# Side-chain swaps in an antibody Fv designed against a LuxR-related regulator

A helical arginine lay at the centre of the site on the target, a LuxR C-terminal-related transcriptional regulator from Pseudomonadota. All structures and all gains or losses in binding described here were computed, and none was tested experimentally.

Target sequence: YKRLSPKESEVLRLFAEGFLVTEIAKKLNRSIKTISSQKKSAMMKLGVENDIALLNYLSSVTLSPTDKE

Starting Fv: VH: QVQLQQSGSELVRPGASVKLSCKASGYTFTDFLMHWVKQRPGQGLEWIGTIRASNGDTYYDEKFKNKATLTVDTSSSTAFMQLSSLTSEDSAVYFCTRQPLTVSPAEYGNYWGQGTLVTVSA VL: QAVVTQESALTTSPGETVTLTCRSSTGAVLDIFYKNWVQEKPDHFFTGLIGDTTYRNPGVPARFSGSLIGHKAALTITGAQTEDESVYFCALAFSRYMVFGGGTKLTVL

Co-folded model of the target and the binder:
């Protein structure tokens, strides 16, 4: 378990909600390059290699009491 | 001045339905999720469900899936929860509380409505 | 399903430092979770204290601080006061779901 920075956590929270990197950049008032870098840094810390693996990870850590969907 | 103003107390009969409201002010309604929470006397807090204010997408705890229906009206910045087929188990105080979605830490404030008492009595 | 666990009760004295904790049954409280703290006032009113991990609500006294300690969310009251006697709930939220702890009854004697 590697700690994420606060800014990395913000990016992953929005990515988990289905926002595109361009949308995240606009919402957080950061450049697209900054968002992409923060996402990539978070992915390295989580040990995931691509967006599909990242989404699978984010789905697996759900707080849902009965989420099978 | 973030404020979540909930509708007044309800005294209702078993089998009826009730629609509770939560009017938001002092922030951009569509940048947040709205959670609904149940508290019975002497009980902890139960999460009922969440609605994404921007598009109306809803997510429910399994035990409330056939009990609660969440909606929003973005033009009035108001979230609603309808409770159906009321029983004595539904007598509780119900709260709305927002969750950050597309905002910076300056807007992470944790705000709750004042609660709405629902009493189901024969 | 995630279960969030808090101390059921803690006792402290005026002027002491006390730490309330919030643990998840799924393992470490992750950085991507929102970690909220809320105080129950009399007559079922709730006052938000911490909006995520360390972000104190406007108007909340500076003696309240949030942190992440040893895989748990934590609420620390530095220099507890008698009016701090109440029930404190933590909540973990992520991806539109929220789970509450059972609440900690804080007594200040």
């Amino acid at each position: 378990y590697k700690r994420l920075s606060p800014k990395e956590s913000e990016v992953l929270r929005l990515f988990a909600e289905g926002f595109l990197v361009t949308e995240i950049a606009k919402k957080l008032n950061r450049s697209i390059k900054t968002i992409s870098s923060q996402k990539k840094s978070a992915m390295m810390k989580l040990g995931v290699e691509n967006d599909i693996a990242l989404l699978n990870y984010l789905s697996s850590v759900t707080l849902s009491p009965t989420d099978k969907e | 001045q973030v404020q979540l103003q909930q509708s007044g107390s309800e005294l209702v009969r078993p089998g009826a339905s009730v629609k509770l409201s939560c009017k938001a002010s002092g922030y951009t309604f569509t940048d947040f999720l709205m959670h609904w929470v149940k508290q019975r006397p002497g009980q902890g807090l139960e999460w009922i469900g969440t609605i994404r204010a921007s598009n109306g997408d809803t997510y429910y705890d399994e035990k409330f899936k056939n009990k609660a229906t969440l909606t929003v009206d973005t033009s009035s910045s108001t979230a609603f929860m309808q409770l159906s087929s009321l029983t004595s188990e539904d007598s509780a105080v119900y709260f709305c509380t927002r969750q950050p979605l597309t905002v910076s830490p300056a807007e992470y404030g944790n705000y709750w409505g004042q609660g709405t008492l629902v009493t189901v009595s024969a | 399903q995630a279960v969030v666990t808090q101390e059921s009760a803690l006792t402290t004295s005026p002027g002491e430092t006390v730490t309330l904790t919030c643990r998840s049954s799924t393992g470490a409280v992750l950085d991507i979770f929102y970690k909220n703290w809320v105080q129950e006032k009399p007559d079922h009113f709730f006052t938000g204290l911490i909006g995520d991990t360390t972000y104190r609500n406007p108007g909340v006294p500076a003696r309240f601080s949030g942190s992440l300690i040893g895989h748990k969310a934590a609420l620390t009251i530095t220099g507890a006061q008698t009016e701090d006697e109440s029930v404190y709930f933590c909540a973990l939220a992520f991806s539109r779901y929220m789970v509450f702890g059972g609440g900690t009854k804080l007594t200040v004697l």

Numbering is sequential along each chain. Binder residues carry the prefix VH or VL, and unprefixed residues belong to the target. In the starting model, all three VL CDRs met that arginine, R13, while CDR-L1 also reached R3 and CDR-L3 lay against the loop around L63. Each step was made on the best design so far and ranked against it by predicted binding.

## Step 1: VH Y108M

VH Y108 in CDR-H3, which only grazed E10 and R13, became methionine. The variant ranked lower. The methionine made no steady contact, and VH T102 lost K27, so the tyrosine may have helped to position the loop.

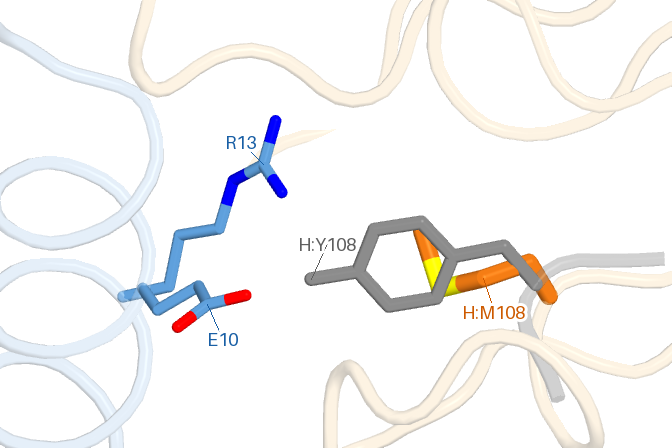
VH Y108M beside E10 and R13, with the old side chain gray, the new one orange and the target residues blue. These views use one predicted model apiece and draw its polar contacts as dashes; the text follows the consensus of the predictions, so the two can differ.

## Step 2: VL Y97V

Valine replaced VL Y97, a CDR-L3 residue resting against L63 and S64. This design ranked higher and was carried forward. Valine touched the same residues, so the contacts did not explain the gain, although a smaller side chain may have fitted more easily.

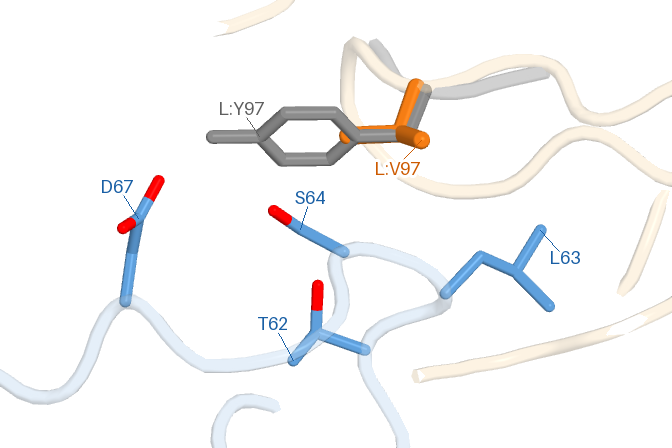
VL Y97V beside target T62, L63, S64 and D67.

## Step 3: VL D31E

VL D31 in CDR-L1 was lengthened to glutamate. The aspartate had lain against R3 and L4, forming a salt bridge with R3, a hydrogen bond to the L4 backbone, and main-chain hydrogen bonds to S9 and R13. The swap ranked lower. Glutamate kept the salt bridge and reached Y1 but lost L4 and S9, suggesting that its charge suited the site better than its length.

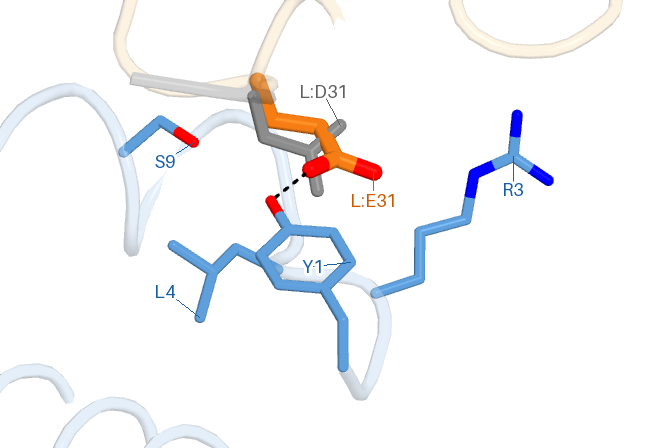
VL D31E among target Y1, R3, L4 and S9.

## Step 4: VL F33L

Leucine took the place of VL F33 in CDR-L1, which lay against L63 and hydrogen-bonded to R13 through its backbone. The result ranked far lower. The backbone bond survived but the L63 contact did not, probably because leucine lacked the reach and flat face of the ring.

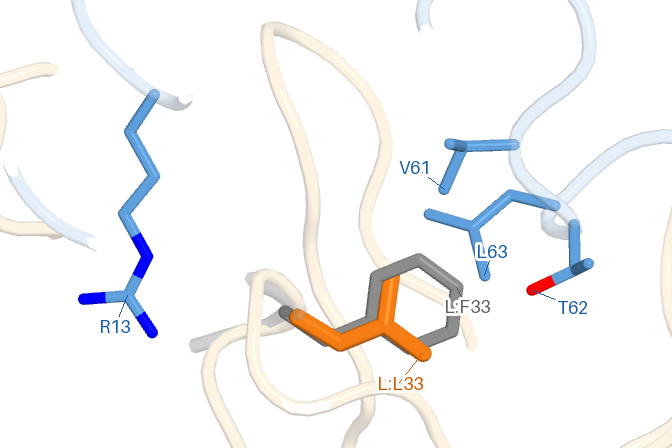
VL F33L with target R13, V61, T62 and L63.

## Step 5: VL D31S

VL D31, the partner of R3 and the L4 backbone, was shortened to serine. This variant ranked far lower. Serine still touched L4 and kept the main-chain bonds to S9 and R13, but the salt bridge and the bond to L4 were gone. The missing negative charge was the likeliest cause.

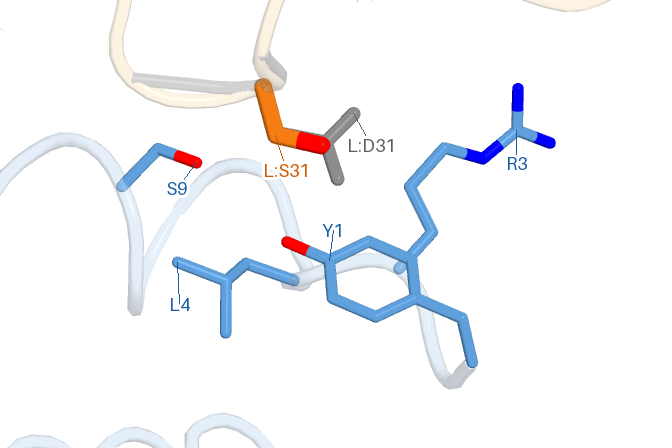
VL D31S near target Y1, R3, L4 and S9.

## Step 6: VL D31Q

The same aspartate, paired with R3, was exchanged for glutamine. The design ranked far lower. Glutamine touched R3 and L4 and bonded to the L4 backbone, yet lost the salt bridge and the bonds to S9 and R13. Similarly sized glutamate had cost less, which again pointed to charge.

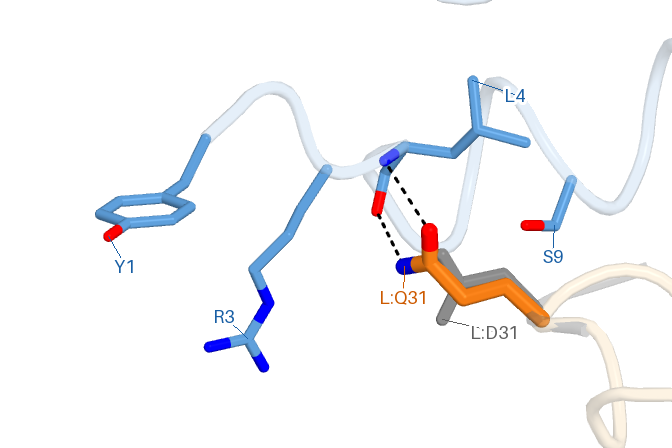
VL D31Q near target Y1, R3, L4 and S9.

## Step 7: VH D31W

On the other chain, VH D31 in CDR-H1 formed a salt bridge with K27 and was swapped for tryptophan. The swap ranked lower. Tryptophan found no steady partner, and CDR-H3 lost packing against F19 and E10, although VH Y108 gained a hydrogen bond to E10. A useful charge pair had apparently been traded for unused bulk.

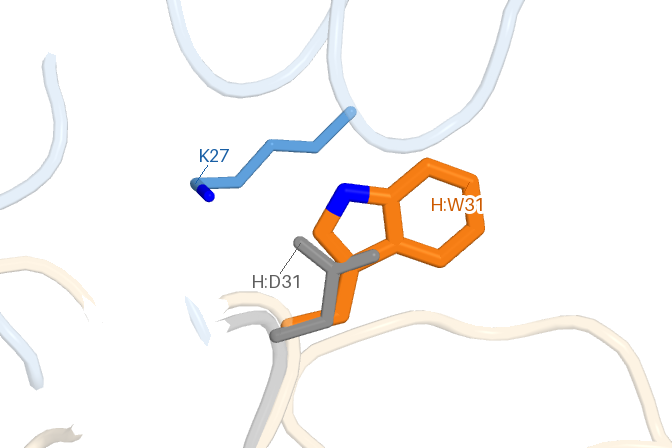
VH D31W beside target K27.

## Step 8: VH T102R and VL D31S

Arginine replaced VH T102, which lay against F19 and K27 in the CDR-H3 patch, while serine replaced VL D31, the partner of R3. Together they ranked far lower. The arginine only brushed K27, a like charge, and serine made no salt bridge. Because VL D31S alone had already been very costly, the arginine's share could not be judged.

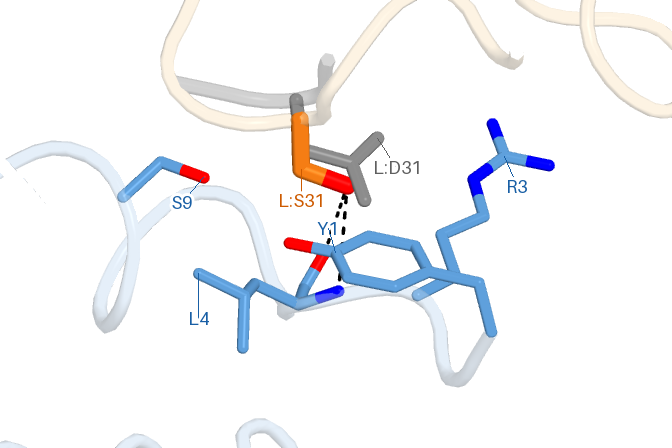
VL D31S with target Y1, R3, L4 and S9.

## Step 9: VH D31T and VL A28Y

VH D31, paired with K27, became threonine, and VL A28, a CDR-L1 residue with no steady contact, became tyrosine. The pair ranked lower. The tyrosine reached Y1, but threonine did not engage K27. As in step 7, the lost salt bridge was a plausible cause, though neither swap was tested alone.

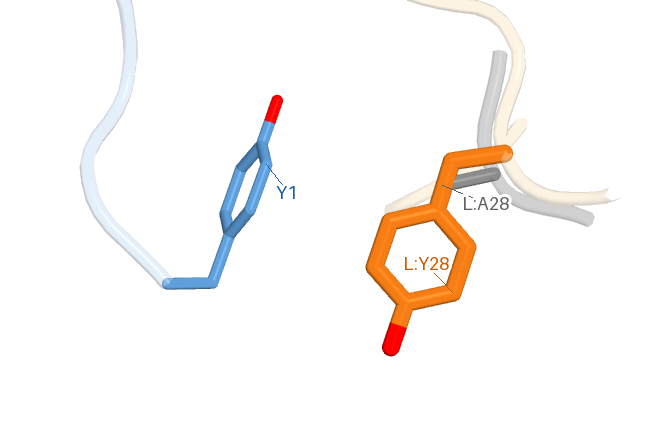
VL A28Y beside target Y1.

## Step 10: VL F33Y and VL V97I

VL F33, in contact with R13 and L63, became tyrosine, and VL V97, against L63 and S64, became isoleucine. The combination ranked higher, and both swaps entered the best design so far. Each position kept its contacts, and the tyrosine added a hydrogen bond to the V61 backbone. That bond offered a likely explanation, but this step alone could not separate the swaps.

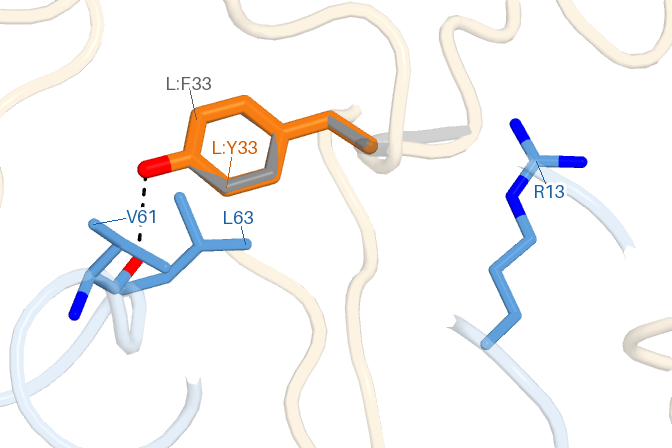
VL F33Y with target R13, V61 and L63.

## Step 11: VL Y33I

Isoleucine was substituted for VL Y33, which linked R13, V61 and L63. The variant ranked far lower. It retained R13 and L63 but lost the bond to V61, and framework residue VL A2 lost its backbone bond to L63. Taken with step 4, this suggested that an aliphatic side chain could not stand in for the ring.

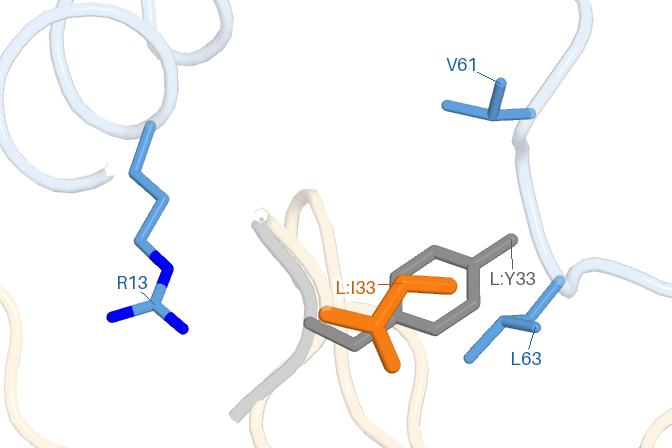
VL Y33I with target R13, V61 and L63.

## Step 12: VL Y33I and VL F94L

The same swap of VL Y33 was combined with leucine at VL F94, whose CDR-L3 ring sat among R13, A16, L58 and L63. This design also ranked far lower. Both new side chains merely skimmed the target, and VL I97 lost S64. Removing both rings seemed to loosen the patch, although VL Y33I had sufficed for a large drop.

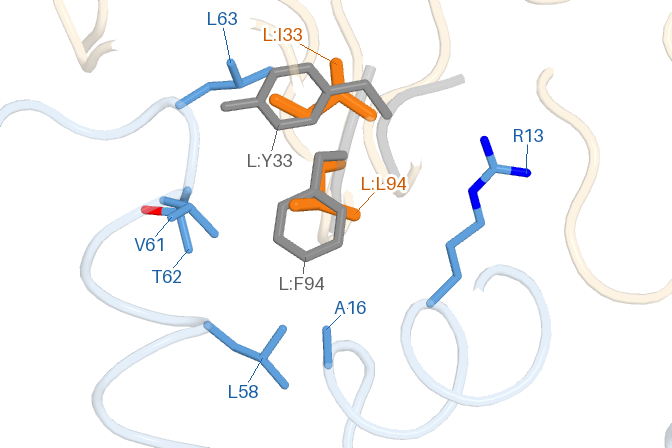
VL Y33I and VL F94L facing target R13, A16, L58, V61, T62 and L63.

## Step 13: VL I97V

VL I97, lying against L63 and S64, was returned to valine. The two designs ranked about level, and isoleucine was retained. Valine made the same contacts, so either branched residue appeared adequate. By implication, the gain in step 10 came mainly from VL F33Y.

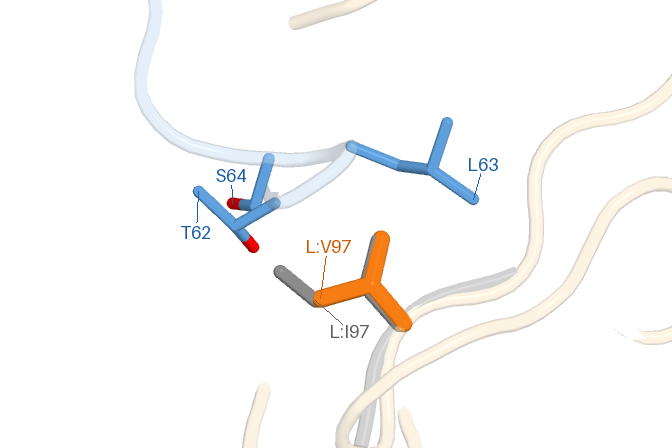
VL I97V beside target T62, L63 and S64.

## Step 14: VH L101M and VL D31Q

Methionine replaced VH L101, which touched L14, E17 and F19 from CDR-H3, and glutamine replaced VL D31 opposite R3. The result ranked far lower. Methionine only grazed L14, neighbouring VH T102 lost F19 and K27, and the R3 salt bridge disappeared. VL D31Q could have accounted for the drop, as in step 6, leaving the methionine's cost uncertain.

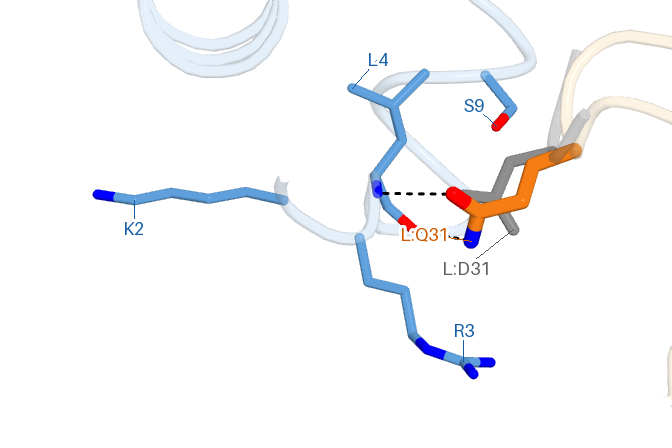
VL D31Q among target K2, R3, L4 and S9.

## Step 15: VL F94L

VL F94, set against R13, A16, L58 and L63, was changed to leucine on its own. The swap ranked lower. Leucine made only glancing contact with R13, V61 and L63, so the larger ring probably filled the space between helices and loop better. The penalty was milder than for VL Y33I.

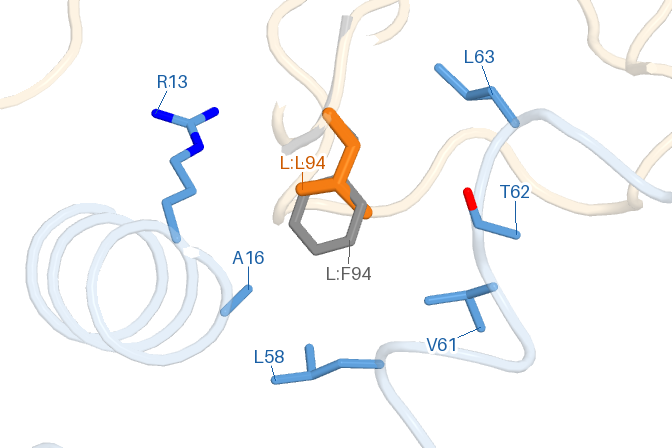
VL F94L facing target R13, A16, L58, V61, T62 and L63.

## Step 16: VL Y34L and VL R96W

VL Y34 in CDR-L1, resting on R13, became leucine, while VL R96 in CDR-L3, lightly touching E17, became tryptophan. The pair ranked far lower. Leucine still met R13 and tryptophan bonded to the E17 backbone, but VH L101 lost E17 and F19, and VH T102 lost F19. Disturbance of CDR-H3 may have outweighed the new bond, though neither swap could be singled out.

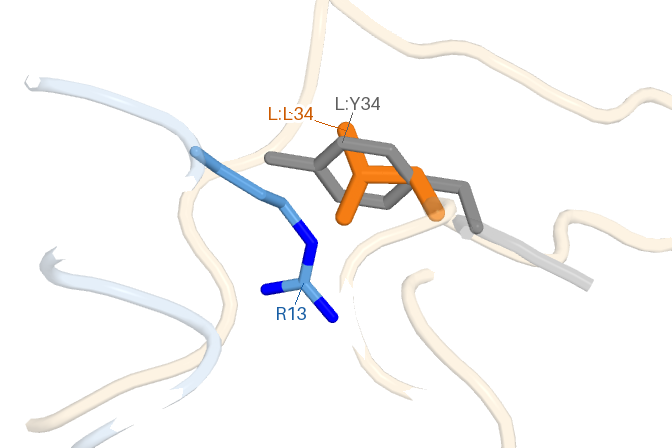
VL Y34L beside target R13.

## Step 17: VL I32L and VL S95L

Leucines replaced VL I32 in CDR-L1, which touched S9 and L12, and VL S95 in CDR-L3, which hydrogen-bonded to E17. The rank was essentially unchanged, and neither swap was kept. VL L32 lay against L4 and L12 and preserved a backbone bond to R13, while VL L95 met A16 instead of E17. VL F94 lost R13 and A16, so gains and losses may have cancelled.

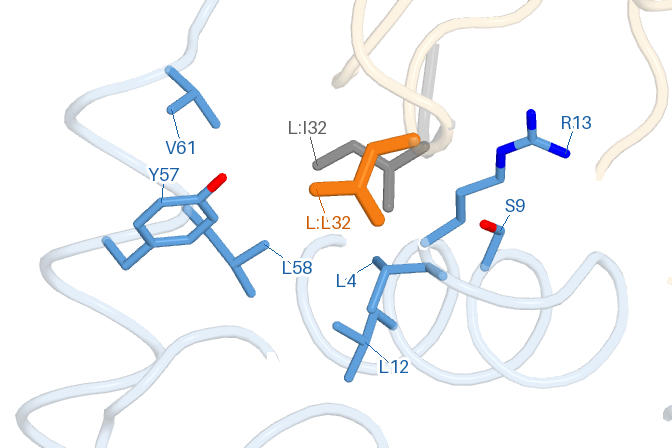
VL I32L among target L4, S9, L12, R13, Y57, L58 and V61.

## Step 18: VH V103M and VL Y33E

VH V103 in CDR-H3, in faint contact with L28, became methionine, and VL Y33, engaging R13, V61 and L63, became glutamate. This variant ranked far lower. Methionine settled against E10, R13 and L28, but VH T102 lost F19 and K27. Glutamate touched V61 without bonding to it and lost L63. Loss of the ring was the likely cause, given steps 4 and 11, although the swaps were not separated.

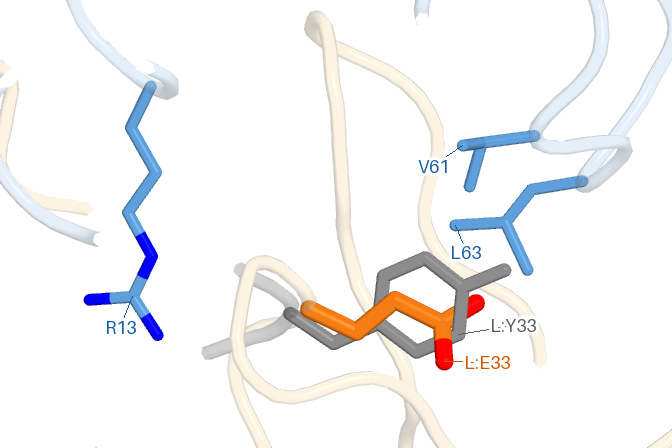
VL Y33E with target R13, V61 and L63.

## The resulting design: VL F33Y and VL Y97I

The best design overall came from step 10. It differed from the start by VL F33Y and VL Y97I, the latter reached through valine. It ranked far higher than the starting Fv, and its interface was predicted with confidence.

Final Fv: VH: QVQLQQSGSELVRPGASVKLSCKASGYTFTDFLMHWVKQRPGQGLEWIGTIRASNGDTYYDEKFKNKATLTVDTSSSTAFMQLSSLTSEDSAVYFCTRQPLTVSPAEYGNYWGQGTLVTVSA VL: QAVVTQESALTTSPGETVTLTCRSSTGAVLDIYYKNWVQEKPDHFFTGLIGDTTYRNPGVPARFSGSLIGHKAALTITGAQTEDESVYFCALAFSRIMVFGGGTKLTVL

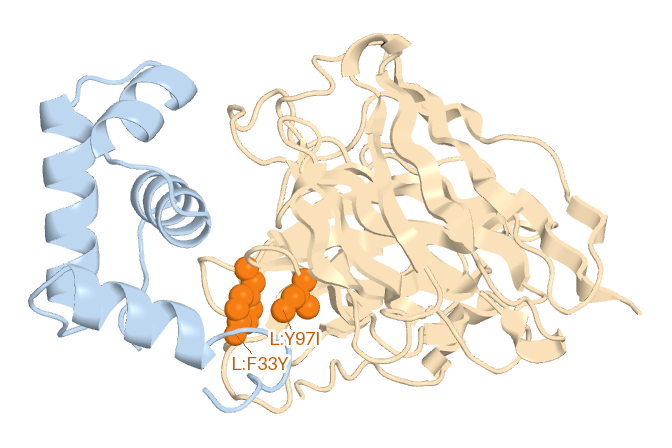
The whole final complex, with the target pale blue, the binder pale orange and the side chains that differ from the start as orange spheres.

## What the predictions favoured

The modelled interface was carried largely by CDR-L1 and CDR-L3. R13 was held by the backbone of VL residues 31 to 33, the rings of VL Y34 and VL F94, and a salt bridge from VL D52, which was never varied. Around L63, the predictions favoured an aromatic residue at VL 33, preferably a tyrosine able to bond to the V61 backbone. They also favoured phenylalanine over leucine at VL 94, and valine or isoleucine over tyrosine at VL 97.

At the edges of the site, the predictions favoured aspartates facing basic residues, most clearly VL D31 opposite R3 and also VH D31 opposite K27. VH L101 and VH T102 covered F19, but were changed only alongside other swaps, so their preferences remained open. The changes to avoid were neutralising either aspartate, lengthening VL D31, and removing the rings at VL 33, VL 94 or VH 108. New contacts elsewhere did not make up for those losses in predicted binding.